The starting design is a nanobody (VHH) modelled against MazG, a nucleotide pyrophosphohydrolase from Archaea, and it sits across a mostly helical patch using all three CDRs. Every structure here is predicted, and every effect on binding is computed from the modelled interface rather than measured.

Target sequence: MRCDLEELQKFVESEYFLKDFNRGVEATALWFVEEVGELAEAIIKGEGLEEEFADVLAWLLSLANLLNVDLCEAFKKKYLERTRRGAPP

Starting nanobody: QVQLQESGGGLVQAGGSLRLSCAASGSISNINIFGWYRQAPGKEREFVAAIGRFGGTNYADSVKGRFTISRDNAKNTVYLQMNSLKPEDTAVYYCAVRGVYSSGFDYWGQGTQVTVSS

Predicted structure:
């Protein structure tokens, strides 16, 4: 698997989506916030950073899948809106 | 309202193939996941396959390697390619969708009969 945002979002959908969907959006958002707290703790302790960054990203991807948000397109639209101007005819 | 229209069911001999289609219409902007379920006479409805908006798929163990789910977002249509069919695949197959804010599959089709003869 390539490590790009589109492929990561698809991977997380395949692995977790039915489980996340059964849990629901609100509970999934709560777990995302909890994981951000674990990242903050890792920063304070100076250990476990890579694991907690990966976990935070995974929960964000799950939440985006539940809400039909294409993360790559959302980021481009918000921050890079002119870079999507059309391909040559 | 979402309306689901299944097609492609029928009678086929064991080892054969069928392709089911399910077209969605109506209030389709919030469709999150398409699913296929099946129900044989006297049995509970069981999960077959699901596909998410971003292409992620999930399959029941009994159909892995034989069935393939796909979707065409432009047509709001989901497909189930069923290969190497067995008599135990005989059932009414239901298309279903889950919406973004749903706790489960909100909308179901009427079902299409698949019959696999030995």
């Amino acid at each position: 698997m390539r490590c790009d945002l589109e492929e990561l979002q698809k991977f997380v959908e395949s692995e977790y989506f039915l489980k996340d969907f059964n849990r629901g959006v609100e509970a999934t958002a709560l777990w995302f916030v909890e994981e951000v707290g674990e990242l903050a703790e890792a920063i304070i302790k100076g250990e476990g950073l890579e694991e907690e960054f990966a976990d935070v990203l995974a929960w964000l991807l799950s939440l985006a899948n539940l809400l039909n948000v294409d993360l790559c397109e959302a980021f481009k639209k918000k921050y890079l809106e002119r870079t999507r101007r059309g391909a040559p005819p | 309202q979402v309306q689901l229209q299944e097609s492609g069911g029928g009678l086929v001999q064991a080892g054969g193939s069928l392709r089911l289609s399910c077209a969605a219409s109506g209030s389709i902007s919030n469709i999150n996941i398409f699913g296929w379920y099946r129900q044989a006479p006297g049995k509970e409805r069981e999960f077959v396959a699901a596909i998410g908006r971003f292409g992620g798929t999930n399959y029941a163990d009994s159909v892995k390697g034989r069935f393939t789910i796909s979707r065409d977002n432009a047509k709001n249509t989901v497909y189930l390619q069923m290969n190497s069919l067995k008599p135990e695949d005989t059932a009414v197959y239901y298309c279903a969708v889950r919406g973004v804010y749903s706790s489960g599959f909100d909308y179901w089709g009427q079902g299409t009969q698949v019959t696999v003869s030995s």

Numbering runs sequentially along each chain, not by an antibody scheme. The binder's CDR2 backbone, from R53 to T57, hydrogen bonds to target E13 and S14, while binder F54 lies among target Q9, E13, N65, N68, V69 and D70. In CDR1, I31 and N32 bond to target N68, and I33 rests on target F17 and F21. CDR3 reaches target F21, N22, L67 and N68. All edits are to the binder.

Round 1 is G52→M + F54→P, both in CDR2. G52 only grazes target E13, while F54 fills the site between target Q9 and D70. The variant scores far below the start and has no reliable pose. Methionine may crowd the loop, and proline removes both an aromatic ring and a backbone NH, so either could be responsible.

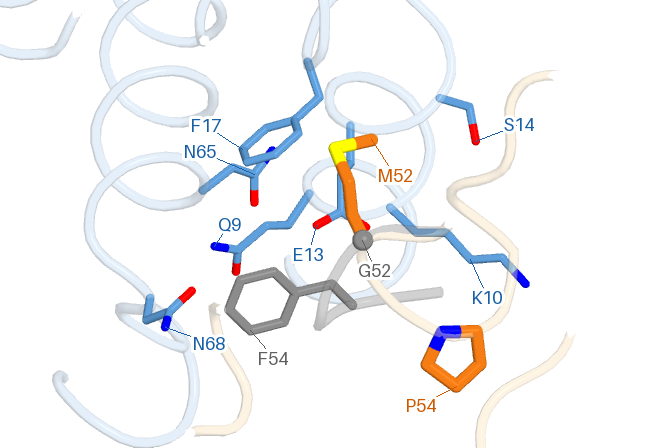
G52→M + F54→P laid onto the earlier pose near target Q9, E13, N65 and N68, with old side chains gray, new ones orange and target residues blue. The close-ups each come from a single predicted structure, whose polar contacts are dashed; the text goes by what most predictions agree on, which may be fewer bonds.

Round 2 is G52→N + G99→L. G52 brushes target E13, and G99 in CDR3 brushes target F21. Predicted affinity is far lower than for the start, and the binder cannot be placed with confidence. One or both glycines may provide clearance or a backbone shape that larger residues cannot.

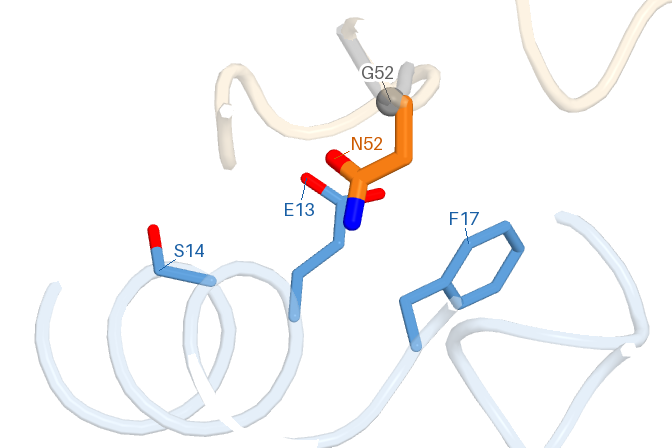
G52→N laid onto the earlier pose, beside target E13, S14 and F17.

Round 3 makes R98→K + V100→I in CDR3. R98 lies against target F21 and hydrogen bonds to N22, and V100 touches target L67 and N68. The variant scores about level with the start, which stays in place. Both new residues keep the old packing, but the N22 bond goes. Binder A50 gains target F17 as binder N32 loses it, and binder F47 leaves target L18. The N22 bond therefore looks dispensable.

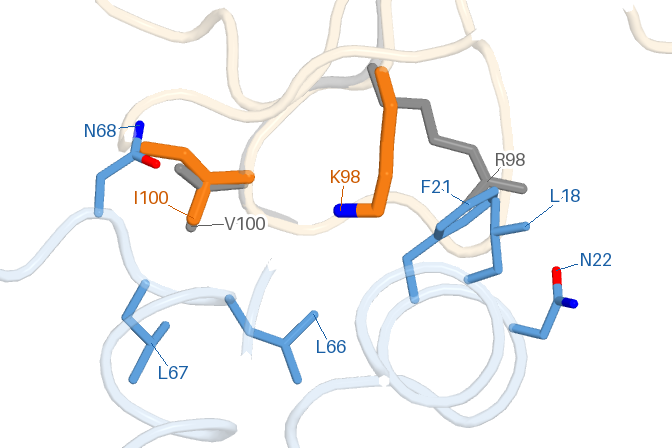
R98→K + V100→I with target F21, N22, L67 and N68.

Round 4 tries R53→N in CDR2, where arginine leans on target N68 and bonds through its backbone to target E13. It scores above the start and becomes the best design so far. Asparagine makes the same contacts, so they do not explain the gain.

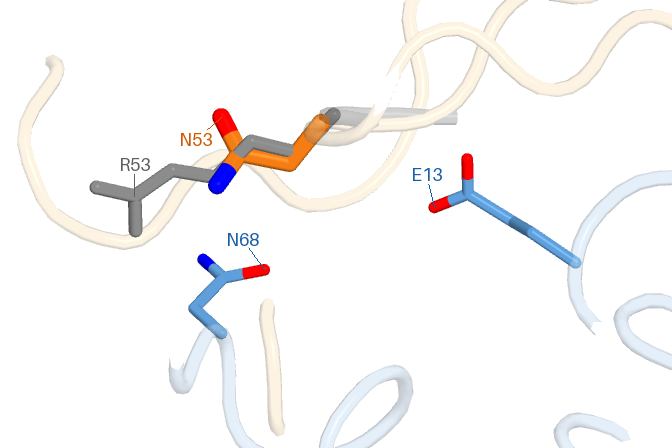
R53→N beside target E13 and N68.

Round 5 is N32→Q + N53→H. N32 touches target F17 and F21 and hydrogen bonds to N68, while N53 contacts target E13 and N68. The pair scores far below the best design so far, and no dependable pose emerges. Glutamine's extra methylene might misplace the amide that bonds to N68, though the histidine cannot be ruled out.

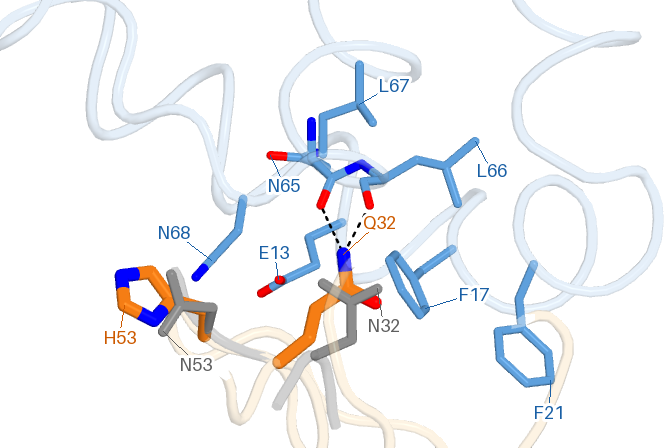
N32→Q + N53→H among target E13, F17, F21 and N68.

Round 6 combines N53→Y + R98→W. N53 sits against target E13 and N68, and R98 against target F21. Predicted affinity is far lower, and both edits are dropped. The placement is too uncertain to read contacts from. At least one of the large rings probably fits poorly, but this round cannot say which.

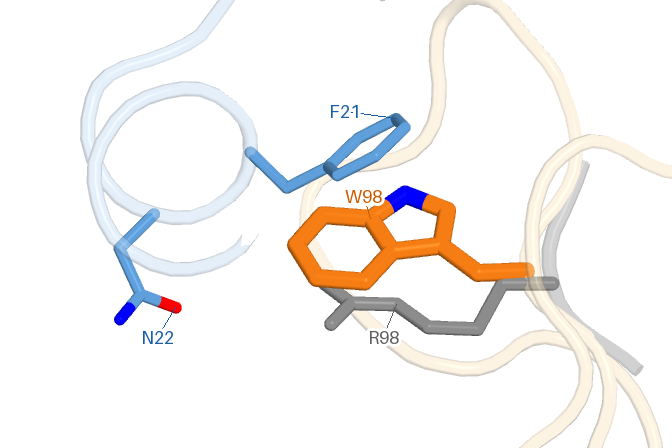
R98→W near target F21 and N22.

Round 7 is I33→Y + R98→K. In the best design so far, I33 in CDR1 touches target F17 and R98 touches target F21. Predicted affinity is higher, and both edits carry forward. Y33 spans both phenylalanines, and K98 stays on F21. Binder F47, A50 and N58 also close onto F17, while binder N32 leaves it and N58 leaves target L18. Fuller burial of the aromatic patch is a plausible reason, although neither edit is tested alone.

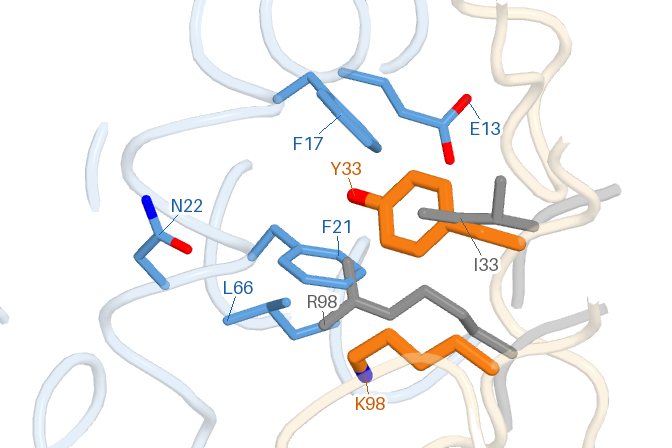
I33→Y + R98→K with target F17, F21 and N22.

Round 8 makes G55→Y + K98→R. G55 in CDR2 gives a backbone hydrogen bond to target E13, and K98 rests on target F21. The variant scores far below the best design so far. Y55 keeps the bond and adds target K10, and R98 still meets F21. However, binder F47, A50 and N58 come off target F17, and Y33 and N58 pick up target L18. The loss may reflect this shift away from F17, which either edit could cause.

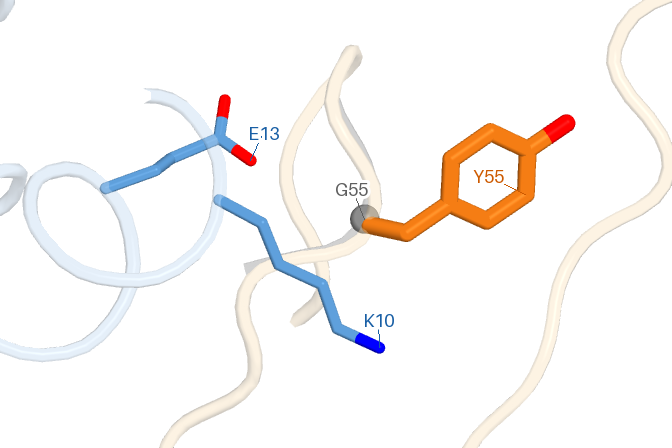
G55→Y beside target K10 and E13.

Round 9 tests F54→S, replacing the ring that contacts target Q9, E13, N65, N68, V69 and D70. Predicted affinity is lower, so F54 stays. Serine keeps Q9 and E13 and hydrogen bonds to N65, and binder N58 gains a bond to the backbone of target S14. The packing on the target loop from N68 to D70 is gone, and the new polar contacts apparently do not repay it.

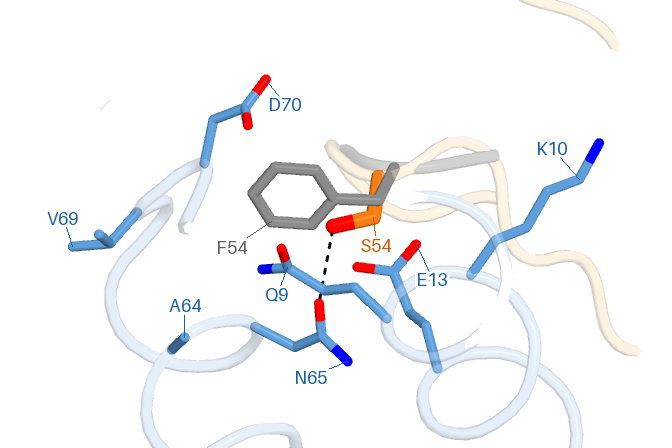
F54→S among target Q9, E13, N65, V69 and D70.

Round 10 is Y33→V + N53→K. Y33 covers target F17 and F21, and N53 meets target E13 and N68. This scores far below the best design so far, without a trustworthy pose. Valine may be too short to bridge the two rings, but its effect cannot be separated from that of the lysine.

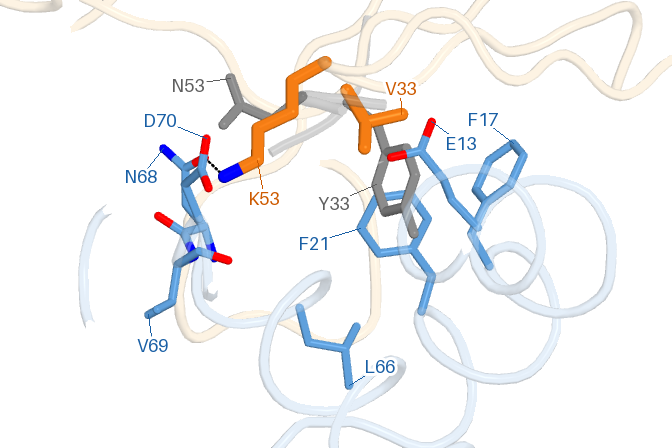
Y33→V + N53→K with target E13, F17, F21 and N68.

Round 11 makes K98→E, reversing the charge of a CDR3 residue that lies on target F21. Predicted affinity is far lower, and the binder has no well-defined placement. A carboxylate probably suits an aromatic face less well than the long, positively charged chain of lysine or arginine, and the acidic target may also repel it.

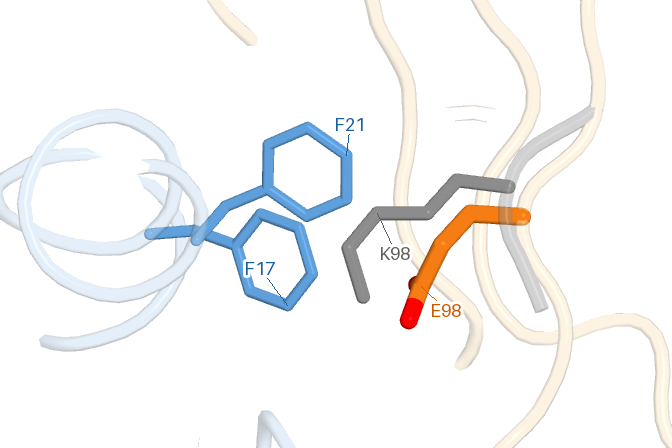
K98→E near target F17 and F21.

Round 12 is F54→Y, adding a hydroxyl to the ring seated between target Q9, E13, N65 and the N68 to D70 loop. It scores below the best design so far. Tyrosine hydrogen bonds to that loop's backbone but no longer packs against Q9 or V69, and binder N53 trades its packing on N68 for a hydrogen bond. As with serine, the site seems to value a close nonpolar fit over extra hydrogen bonds.

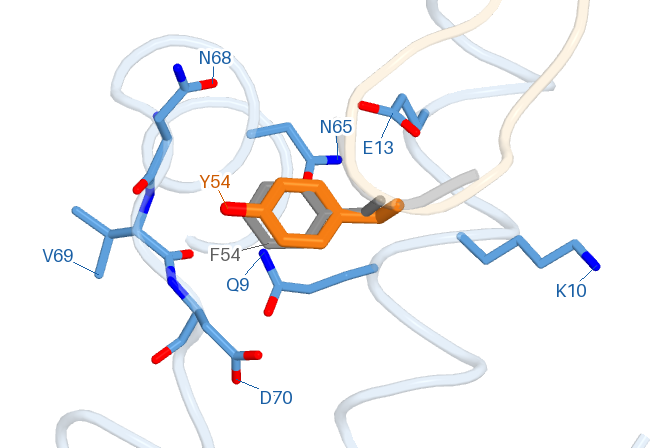
F54→Y among target Q9, E13, N68, V69 and D70.

Round 13 tries N53→Y alone, where asparagine touches target N68 and bonds through its backbone to target E13. The variant scores above the best design so far and replaces it. Y53 keeps both contacts, and binder F47 slips off target F17, so the contacts offer no clear reason. The result does suggest that tryptophan at 98 was the difficulty in round 6, though the surrounding sequence has since changed.

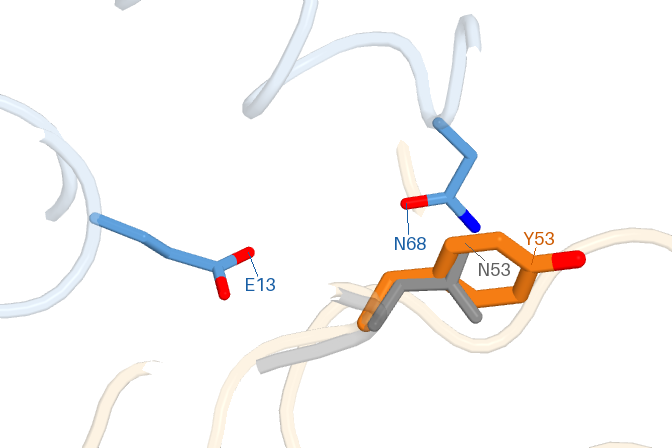
N53→Y beside target E13 and N68.

Round 14 makes Y53→P, at the same contact with target E13 and N68. Predicted affinity is lower, and tyrosine is retained. Proline still touches N68 but loses the E13 bond, and binder Y33 loses target F21. Proline has no backbone NH to donate, which likely accounts for part of the drop.

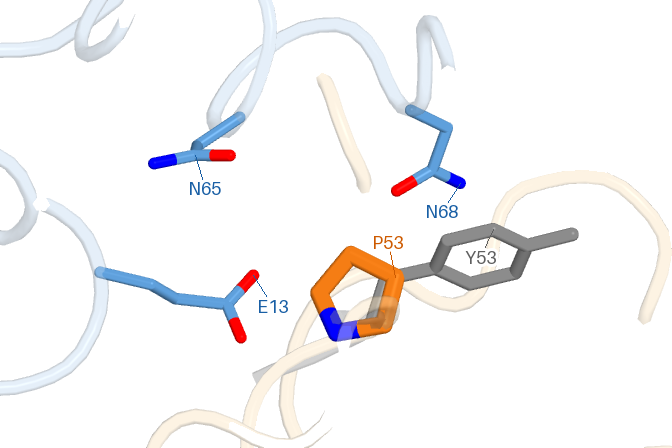
Y53→P with target E13, N65 and N68.

Round 15 is Y33→V + G104→F. Y33 lies across target F17 and F21, while G104 in CDR3 only skims F21. The pair scores far below the best design so far. V33 holds F21 but not F17, and F104 still makes only marginal contact. Uncovering F17 is a likely cost, consistent with round 10, but removing a glycine could also strain CDR3.

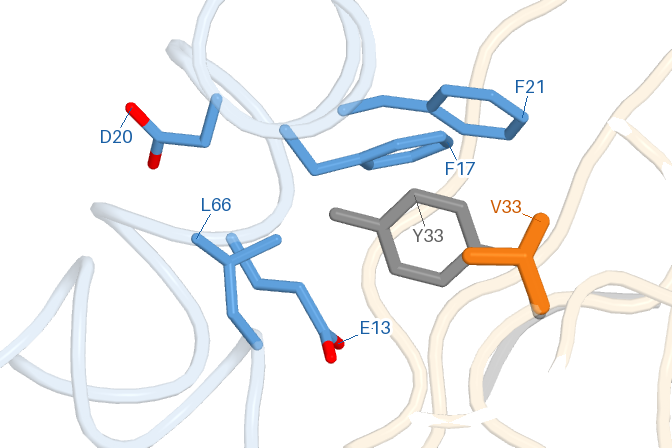
Y33→V near target F17, F21 and L66.

Round 16 combines N58→Y + F105→W. N58 in CDR2 touches target F17, and F105 in CDR3 touches target F21. Predicted affinity is higher, and both edits are kept. Y58 reaches target L18 as well as F17, W105 remains on F21, and binder framework residue F47 returns to F17. Larger aromatic side chains probably cover this hydrophobic patch more fully, though the share due to each is unknown.

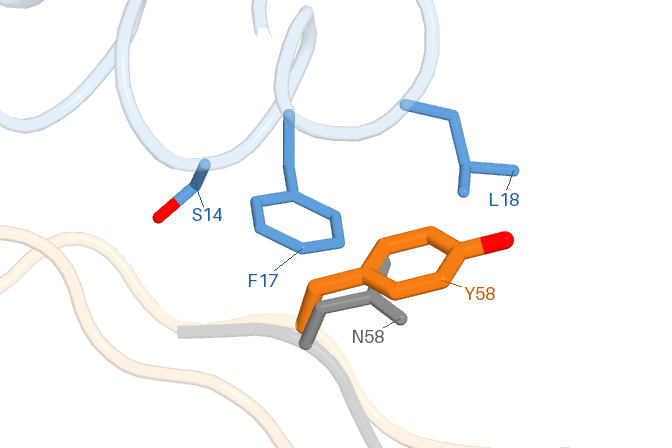
N58→Y with target S14, F17 and L18.

Round 17 tests S103→T, at a CDR3 position with no consistent target contact. Predicted affinity is essentially unchanged, and serine stays. Threonine finds no stable contact either, so its added methyl group presumably has little to act on.

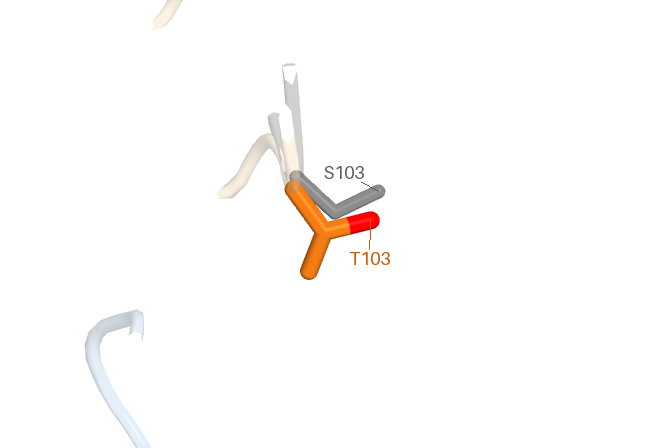
S103→T, with no target residue close enough to be drawn.

The best design overall is the one from round 16, which scores far above the start and has a confidently predicted interface. Relative to the start it carries I33→Y + R53→Y + N58→Y + R98→K + F105→W.

Final nanobody: QVQLQESGGGLVQAGGSLRLSCAASGSISNINYFGWYRQAPGKEREFVAAIGYFGGTYYADSVKGRFTISRDNAKNTVYLQMNSLKPEDTAVYYCAVKGVYSSGWDYWGQGTQVTVSS

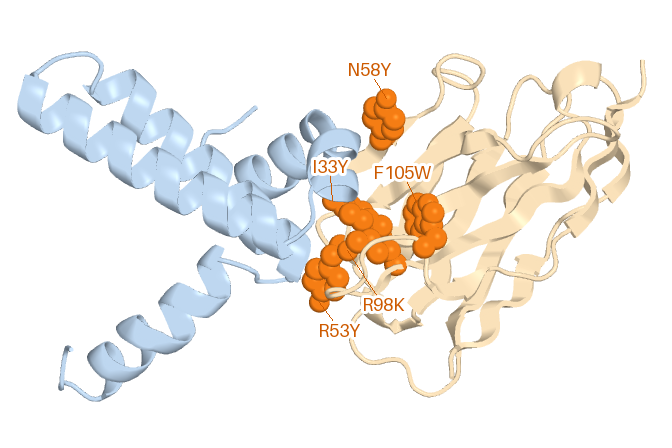
The whole final complex, with the target pale blue, the binder pale orange and side chains that differ from the start as orange spheres.

The predictions favor a binder that pairs a hydrogen-bonded anchor with broad hydrophobic cover. The anchor is the backbone of binder positions 53 to 57 on target E13 and S14, supported by binder I31 and N32 on target N68. Within it, position 54 does best with phenylalanine, ahead of serine or tyrosine, and position 53 does best with tyrosine, for reasons the contacts leave open.

The cover goes over target F17, L18 and F21. Here the favored design has aromatic side chains at binder positions 33, 58 and 105 and lysine at 98, all introduced in paired edits, with F47 and A50 alongside. Binder V100 and Y101 add packing on target L67.

The predictions argue against a negative charge at binder position 98, proline at 53, and trading the packing of F54 for hydrogen bonds. On the weaker evidence of paired edits, they also discourage replacing the glycines at 52, 55, 99 and 104, lengthening N32, shrinking Y33 to valine, or placing tryptophan at 98.